Refining a minibinder against a Hint domain

Our target is a Hedgehog/Intein (Hint) domain-containing protein from Paracoccaceae.

Target sequence: MSQKTTGLEQTETEGTQVSLWGIVAGTEIMTLSGALPVEFLDAGDRVVTRDRGAVTLKRVFSQPVTSPLVKVACGALGHDRPDRPLFLLPRQKLLIRDWRARALYGAAQALVPVSKLIDGQYVTLTPARSLRLVTLEFDSAHVLYAGGVELEAPARVRA

Starting binder: HLNLEKMSRKEVEEAYEELMNLLKQLISESEGDEKKELSKRFKEAKKAFIKFYHNEKKRKELIKRFRKAEKIADKVLAQ

Here is the predicted structure of the unmutated complex.
């Protein structure tokens, strides 16, 4: 009687689907060479992170996917962030450090899936479409920057 | 014969990706001095492209500012 489908699915799915995390092509990521579209990054690039400064990108690959996207309007997350519209996978976690973190999570900051921030006006779900998803792999989890918005890049899961 | 000076920013970006994918493949299939030379070419091409990308961003931003000023002037002249 202790089996929980949601808990079991999350554990196995997250463990076996690290390669399904990714950033939509065209999204600019901050690097030591400036903000660059994610599809132009290569292994060895120095990516700017909130948690450890510049870190070395270990591997990059891309794949076509069909997915709905969450649009985050310019400035929707406060402090002029993002500086342009972002299009993110619904499960993309953002580091939220404004009133939302305190109000919703009782904390100064929280990692929140962008789907939980949908409000129908500034953060909106868009229809599923074909897109190019770029996966960045690091040795550990990091928080990256896209238009000033802080995005979680999860740790690579090893077999 | 295509004129590279007439290629759109998007066409340049696509050509860059194709070149870099080819270089990655050649590097993975190479050894010793050939691998070092190909890796040097890869780094040089990437550095040049990054400079191009940021210059094109600056140019686009300037054009946008000029068009905004043009719209304001057109609005004044229509009064």
């Amino acid at each position: 009687m202790s089996q929980k489908t949601t808990g079991l699915e999350q554990t196995e799915t997250e463990g076996t689907q690290v390669s399904l995390w990714g950033i939509v092509a065209g999204t600019e990521i901050m690097t030591l060479s400036g903000a660059l579209p994610v599809e132009f990054l290569d292994a060895g690039d120095r990516v700017v992170t909130r948690d450890r400064g510049a870190v070395t990108l270990k591997r990059v690959f891309s794949q076509p996917v069909t997915s709905p996207l969450v649009k985050v309007a310019c400035g929707a997350l406060g402090h002029d962030r993002p500086d342009r519209p972002l299009f993110l996978l619904p499960r993309q976690k953002l580091l939220i450090r404004d009133w939302r973190a305190r109000a919703l999570y009782g904390a100064a900051q929280a990692l929140v899936p962008v789907s939980k921030l949908i409000d129908g006006q500034y953060v909106t779900l868009t229809p599923a479409r074909s897109l190019r998803l770029v996966t960045l792999e690091f040795d550990s989890a990091h928080v990256l920057y896209a238009g000033g918005v802080e995005l979680e890049a999860p740790a690579r899961v090893r077999a | 014969h295509l004129n590279l000076e007439k290629m759109s920013r998007k066409e340049v970006e696509e050509a860059y990706e194709e070149l870099m994918n080819l270089l990655k493949q050649l590097i993975s299939e190479s050894e010793g001095d050939e691998k070092k030379e190909l890796s040097k070419r890869f780094k040089e091409a990437k550095k040049a492209f990054i400079k191009f990308y940021h210059n094109e961003k600056k140019r686009k931003e300037l054009i946008k500012r000029f068009r905004k000023a043009e719209k304001i002037a057109d609005k004044v002249l229509a009064q």

Every structure and outcome here comes from computation, not experiment.

We begin with lysine in place of the binder's Met20 and serine in place of Lys57. Seemingly, predicted affinity is higher than the starting design's. Met20, on helix 1, had no stable contact, whereas lysine forms a salt bridge with the target's Asp42 and a hydrogen bond to its Glu39 backbone. That plausibly outweighs the bridge to the target's Glu28 lost at loop position 57. Both changes stay, giving us the current lead.

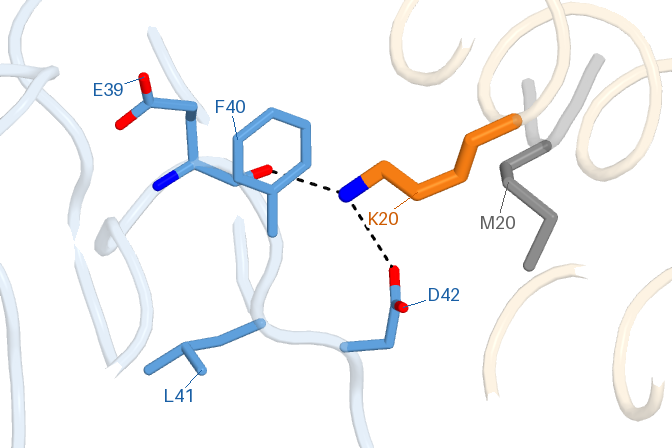
Lysine in place of Met20 near target Glu39 and Asp42, with the old side chain gray, the new one orange and target residues blue. Dashes in these pictures mark polar contacts in a single prediction; the discussion ignores those that don't recur across predictions.

Next come alanine in place of Tyr16, glutamate in place of Lys24, arginine in place of Lys46 and lysine in place of Tyr53. Against the target, this variant performs far worse in prediction than the current lead, with no reliable placement. Tyr16 lay against the target's Phe40, and the lysines paired with its Asp42, Lys46 also with Asp45. Tyr53, on helix 2, covered the target's Leu36 and Pro37 and hydrogen-bonded to Glu28. Any of these disturbances could matter.

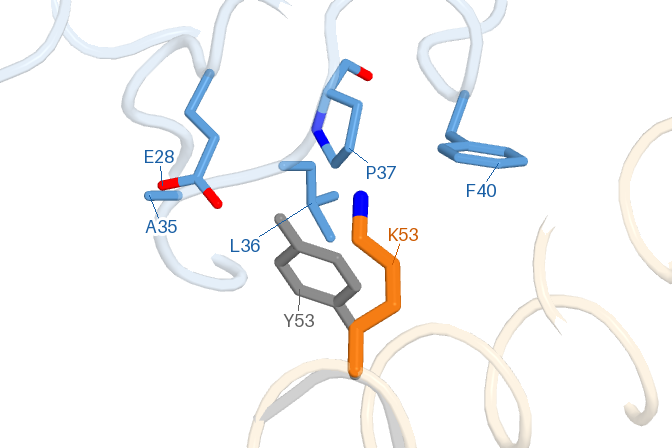
Lysine in place of Tyr53, overlaid on the earlier pose, near target Glu28, Leu36 and Pro37.

As for glutamine in place of Glu17 with tryptophan in place of Tyr53, the modelled binding is far looser. Glutamine gives up a salt bridge to the target's Arg132. Tryptophan reaches the target's Pro37 and Phe40 but loses Glu28 and Leu36, so a larger ring seems a poor substitute.

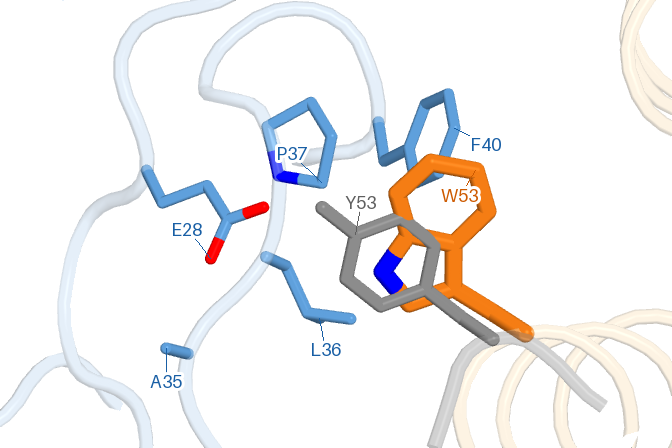
Tryptophan in place of Tyr53, near target Glu28, Leu36, Pro37 and Phe40.

For alanine in place of Glu13 and glutamate in place of Lys46, we'd expect binding far weaker than the current lead's. No dependable pose emerges. Glu13 only grazed the target, so suspicion falls on position 46, where an acid would face the target's Asp42 and Asp45.

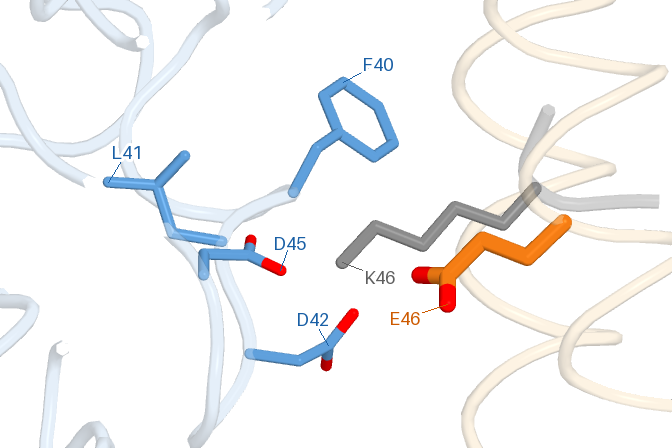
Glutamate in place of Lys46, overlaid on the earlier pose, near target Asp42 and Asp45.

Now take isoleucine in place of Val12, methionine in place of Lys20, leucine in place of Glu34 and histidine in place of Phe42. Predicted affinity appears lower. Binder positions 12 and 34 make no lasting contact, and 42 remains marginal. The likeliest cost is at 20, where uncharged methionine cannot keep lysine's bonds to the target's Glu39 and Asp42.

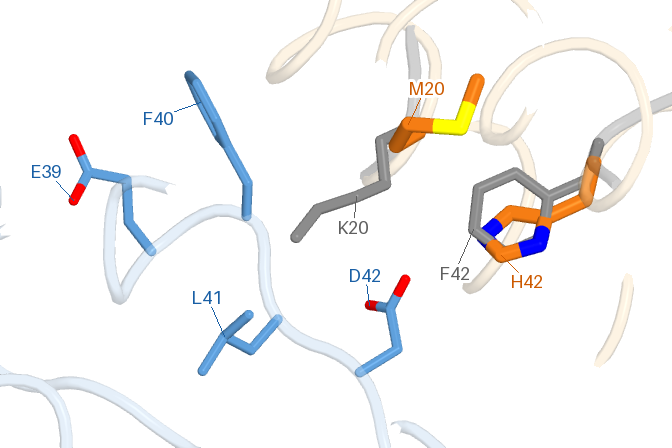
Methionine in place of Lys20 and histidine in place of Phe42, near target Glu39 and Asp42.

With asparagine in place of Lys24 and phenylalanine in place of His54, the binder does worse against the target in the model. Asparagine hydrogen-bonds to the target's Asp42, but without charge pairing. Phenylalanine keeps histidine's contact with the target's Gly34 and Leu36, yet cannot hydrogen-bond to the Ala35 backbone. Either loss could be responsible.

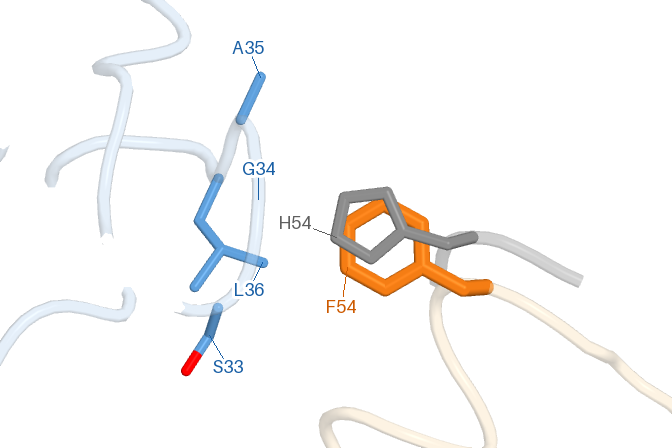
Phenylalanine in place of His54, near target Gly34, Ala35 and Leu36.

What about aspartate in place of both Phe42 and Lys46? The binder is predicted to hold far more loosely, and its position is uncertain. Both changes put negative charge near the target's Asp42, and Lys46's salt bridges are forfeited, so repulsion is a reasonable inference.

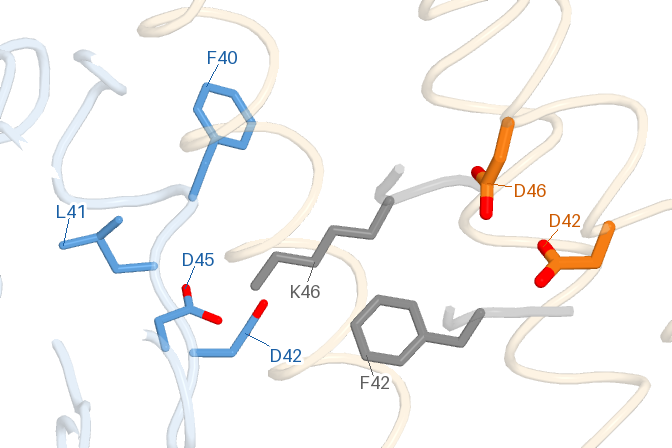
Aspartate in place of Phe42 and Lys46, overlaid on the earlier pose, near target Asp42 and Asp45.

For phenylalanine in place of Glu13 and arginine in place of Tyr53, we'd expect far weaker binding. The model offers no trustworthy arrangement to inspect. Arginine might pair with the target's Glu28, but it lacks the aromatic ring that covered Leu36 and Pro37.

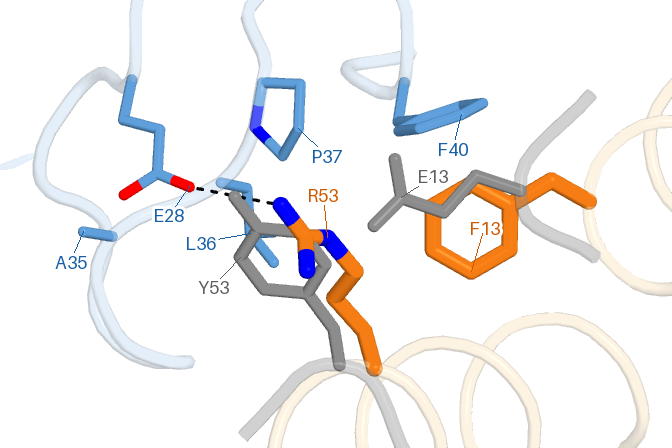
Arginine in place of Tyr53 and phenylalanine in place of Glu13, near target Glu28, Leu36, Pro37 and Phe40.

This step puts threonine in place of Lys24 and methionine in place of Tyr53. Computed affinity seems far lower, again without a settled pose. Threonine has no charge for the target's Asp42, and methionine, though hydrophobic, has no hydroxyl for its Glu28.

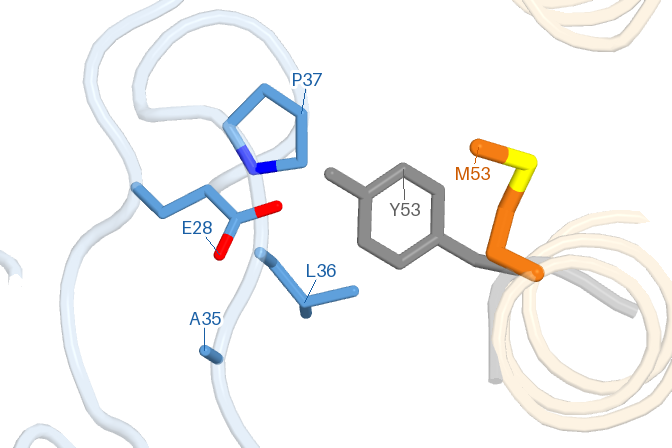
Methionine in place of Tyr53, overlaid on the earlier pose, near target Glu28, Leu36 and Pro37.

Now we have arginine in place of both Lys20 and Tyr53, lysine in place of His54 and leucine in place of Ala69. Modelled performance against the target is far worse. Arg20 keeps lysine's bonds and adds the target's Phe40 and Leu41 backbone, while Leu69 makes no contact. Arg53 bridges to the target's Glu28, and Lys54 bonds to its Ser33 backbone, but both leave Leu36. Extra polar bonds apparently don't make up for the lost packing.

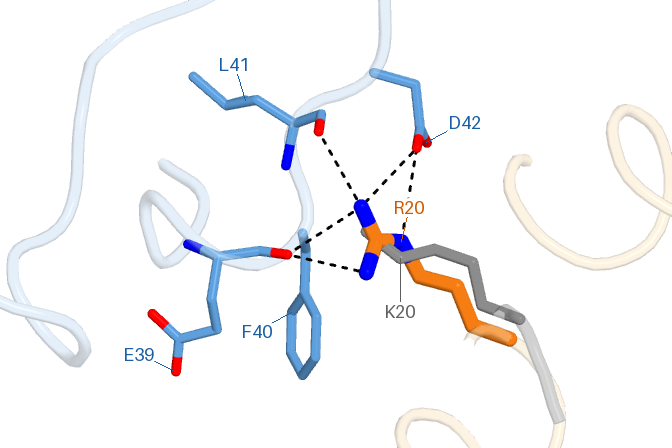
Arginine in place of Lys20, near target Glu39, Phe40, Leu41 and Asp42.

Turning to valine in place of Phe49 and phenylalanine in place of Ile50, predicted binding is far looser, with no credible docking. Phe49 met the target's Phe40, and Ile50 its Ser33 and Leu36. Shrinking one and enlarging its neighbor may spoil the fit of helix 2.

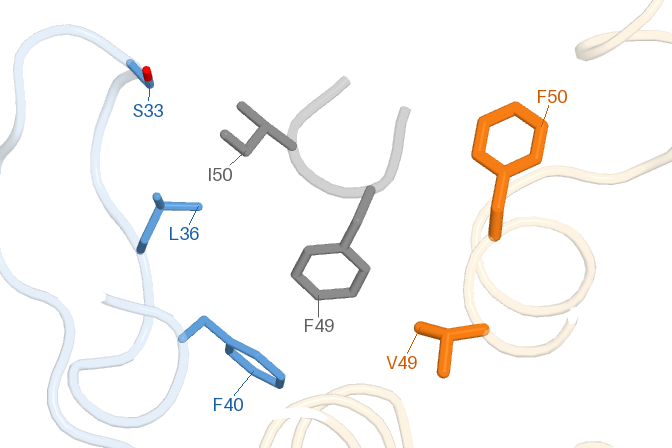
Valine in place of Phe49 and phenylalanine in place of Ile50, overlaid on the earlier pose, near target Ser33, Leu36 and Phe40.

For glutamine in place of Glu17 and methionine in place of Phe49, we'd expect weaker binding. Glutamine removes a like-charge encounter with the target's Glu39 and bonds to its backbone, but loses the Arg132 bridge. Methionine still touches the target's Phe40, while binder positions 16 and 17 no longer do. Those losses may outweigh the relief.

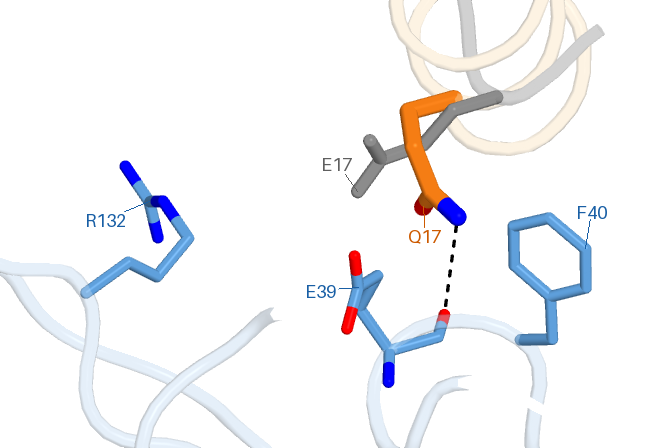
Glutamine in place of Glu17, near target Glu39, Phe40 and Arg132.

Next are lysine in place of Arg9 and asparagine in place of Glu18 on helix 1, with tyrosine in place of Phe66 and alanine in place of Lys71 on helix 3. Seemingly, predicted affinity is higher. None engages the target before or after, so the contacts don't explain it. All four carry forward in the current lead.

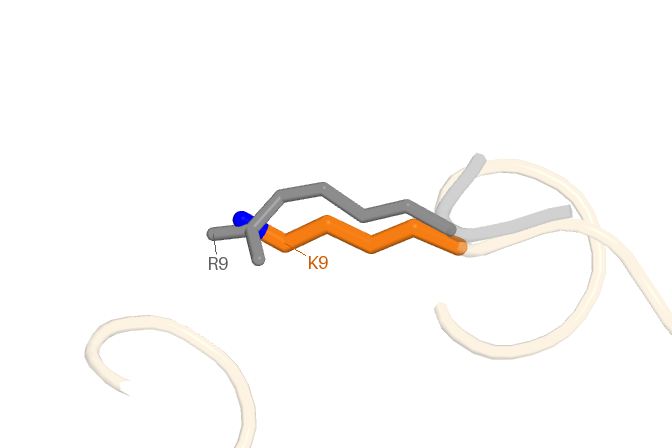
Lysine in place of Arg9, with no target residue close enough to draw.

With methionine in place of Glu13 and alanine in place of Lys43, the binder is computed to outperform the current lead against the target. Glutamate only brushed the target's Phe40, whereas methionine nestles against it, as suits a flexible hydrophobic chain beside an aromatic ring. Position 43 makes no contact either way, so methionine is the likelier contributor. We keep both.

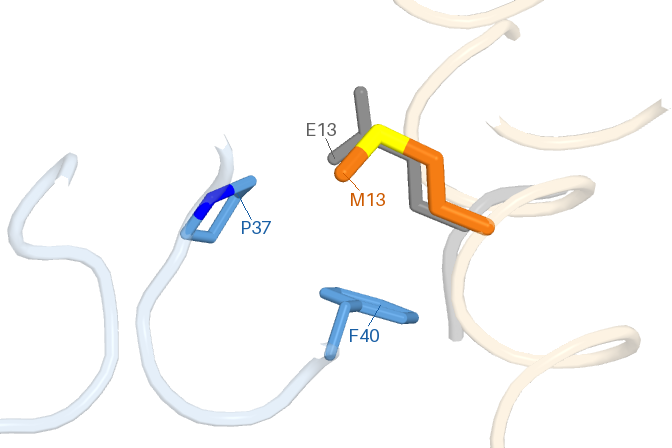
Methionine in place of Glu13, near target Pro37 and Phe40.

And glutamate in place of Met13 with methionine in place of Lys20? The predicted hold is looser. Both positions lose their packing with the target's Phe40, and 20 also loses its bonds to Glu39 and Asp42, consistent with our reading of the earlier gains.

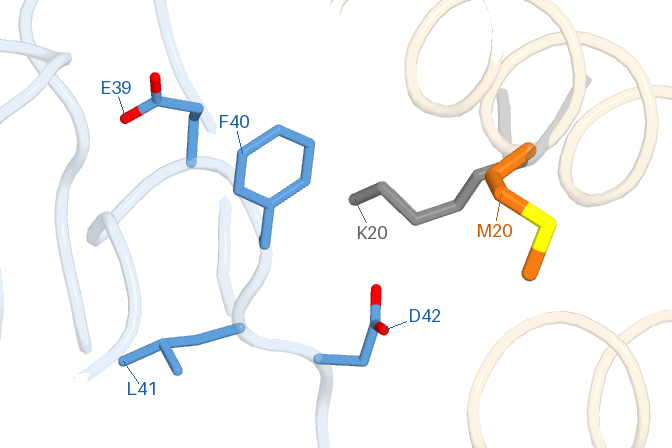
Methionine in place of Lys20, near target Glu39, Phe40 and Asp42.

For methionine in place of Phe42, leucine in place of both Phe49 and Ile50, and phenylalanine in place of Tyr53, we'd expect far weaker binding. Leu50 preserves isoleucine's contacts, but Met42 makes none and Leu49 scarcely reaches the target's Phe40. Phe53 loses the target's Leu36 and, lacking a hydroxyl, the hydrogen bond to Glu28. Staying hydrophobic seems insufficient.

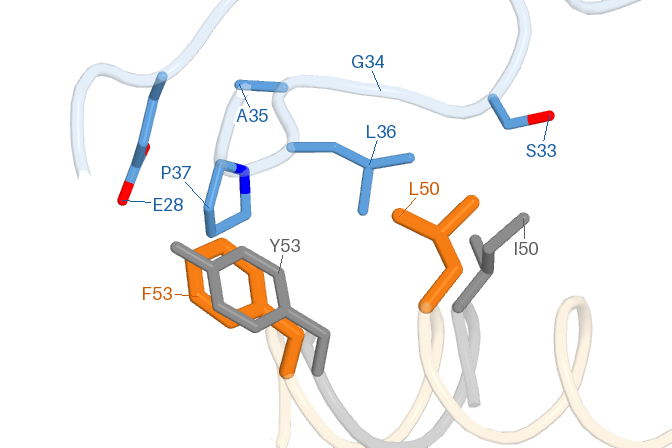
Phenylalanine in place of Tyr53 and leucine in place of Ile50, near target Glu28, Ser33, Leu36 and Pro37.

Now consider arginine in place of Lys9, isoleucine in place of both Val12 and Met13, and glutamate in place of Lys47. Predicted affinity appears far lower. Arg9 bridges to the target's Glu28 but approaches its positively charged Arg84. Ile12 skims the target's Phe40, and Glu47 makes no contact. Ile13 touches the target's Pro37, Glu39 and Phe40, yet binder residues 17, 20 and 49 lose Phe40, suggesting that the new contacts displace more useful ones.

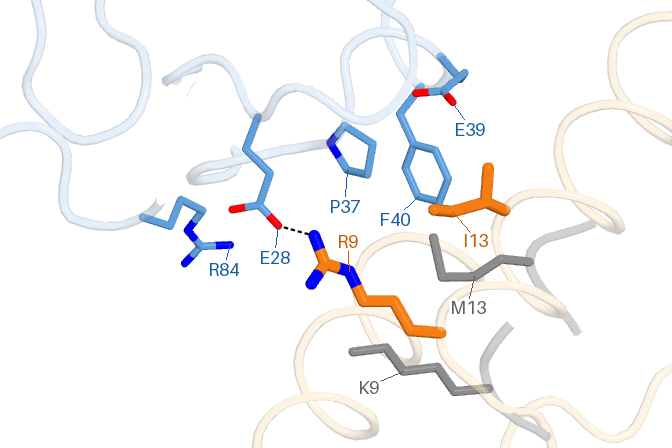
Isoleucine in place of Met13 and arginine in place of Lys9, near target Glu28, Pro37, Phe40 and Arg84.

With arginine in place of Lys20 and tryptophan in place of Lys24, the variant fares worse against the target in prediction. Arginine retains lysine's contacts and adds a bond to the target's Leu41 backbone. Tryptophan abandons the bridge to its Asp42 and gains nothing, which is the more probable cost.

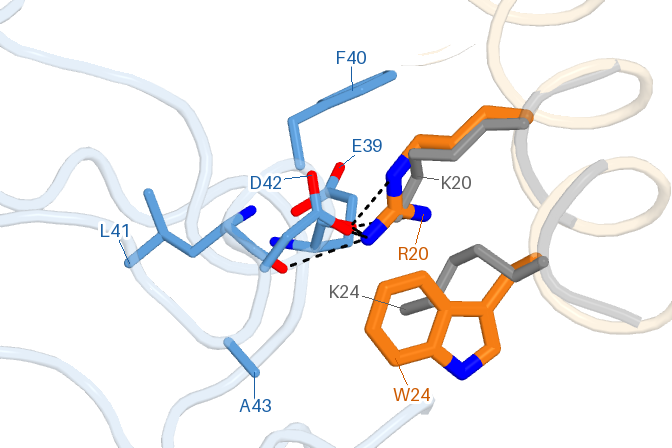
Arginine in place of Lys20 and tryptophan in place of Lys24, near target Glu39, Leu41 and Asp42.

The best design overall is therefore the one that gained Met13 and Ala43, retaining Lys9, Asn18, Lys20, Ser57, Tyr66 and Ala71. It is predicted to bind far better than the start, with a confidently modelled interface.

Final binder: HLNLEKMSKKEVMEAYENLKNLLKQLISESEGDEKKELSKRFAEAKKAFIKFYHNESKRKELIKRYRKAEAIADKVLAQ

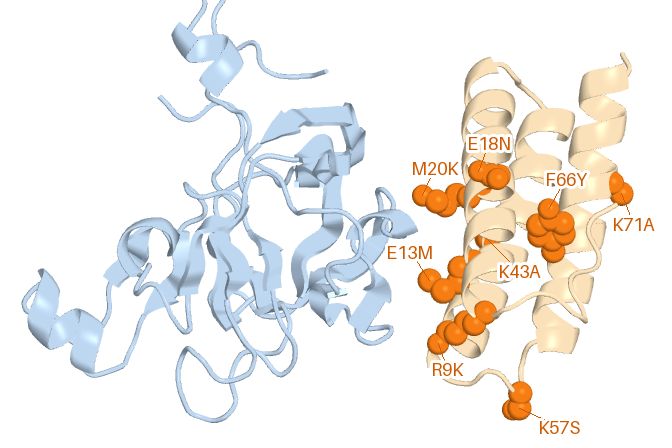
The final complex, with the target pale blue, the binder pale orange and side chains that differ from the start as orange spheres.

So what does this target want? The predictions favor surrounding its Phe40 with hydrophobic and aromatic side chains, here the binder's Met13, Tyr16 and Phe49. They favor lysines at binder positions 20, 24 and 46 facing the target's Asp42, with Lys46 also reaching Asp45, and glutamate at 17 for its Arg132. Around the target's Leu36, they favor the binder's Ile50, His54 with its bond to the target backbone, and Tyr53, whose ring packs while its hydroxyl meets the target's Glu28.

Every variant replacing Tyr53 fares far worse in prediction, though each carries other changes too. The predictions also argue against acids near the target's aspartates, neutralizing the lysines that face them, and adding contacts at the expense of the existing packing around its Phe40 and Leu36.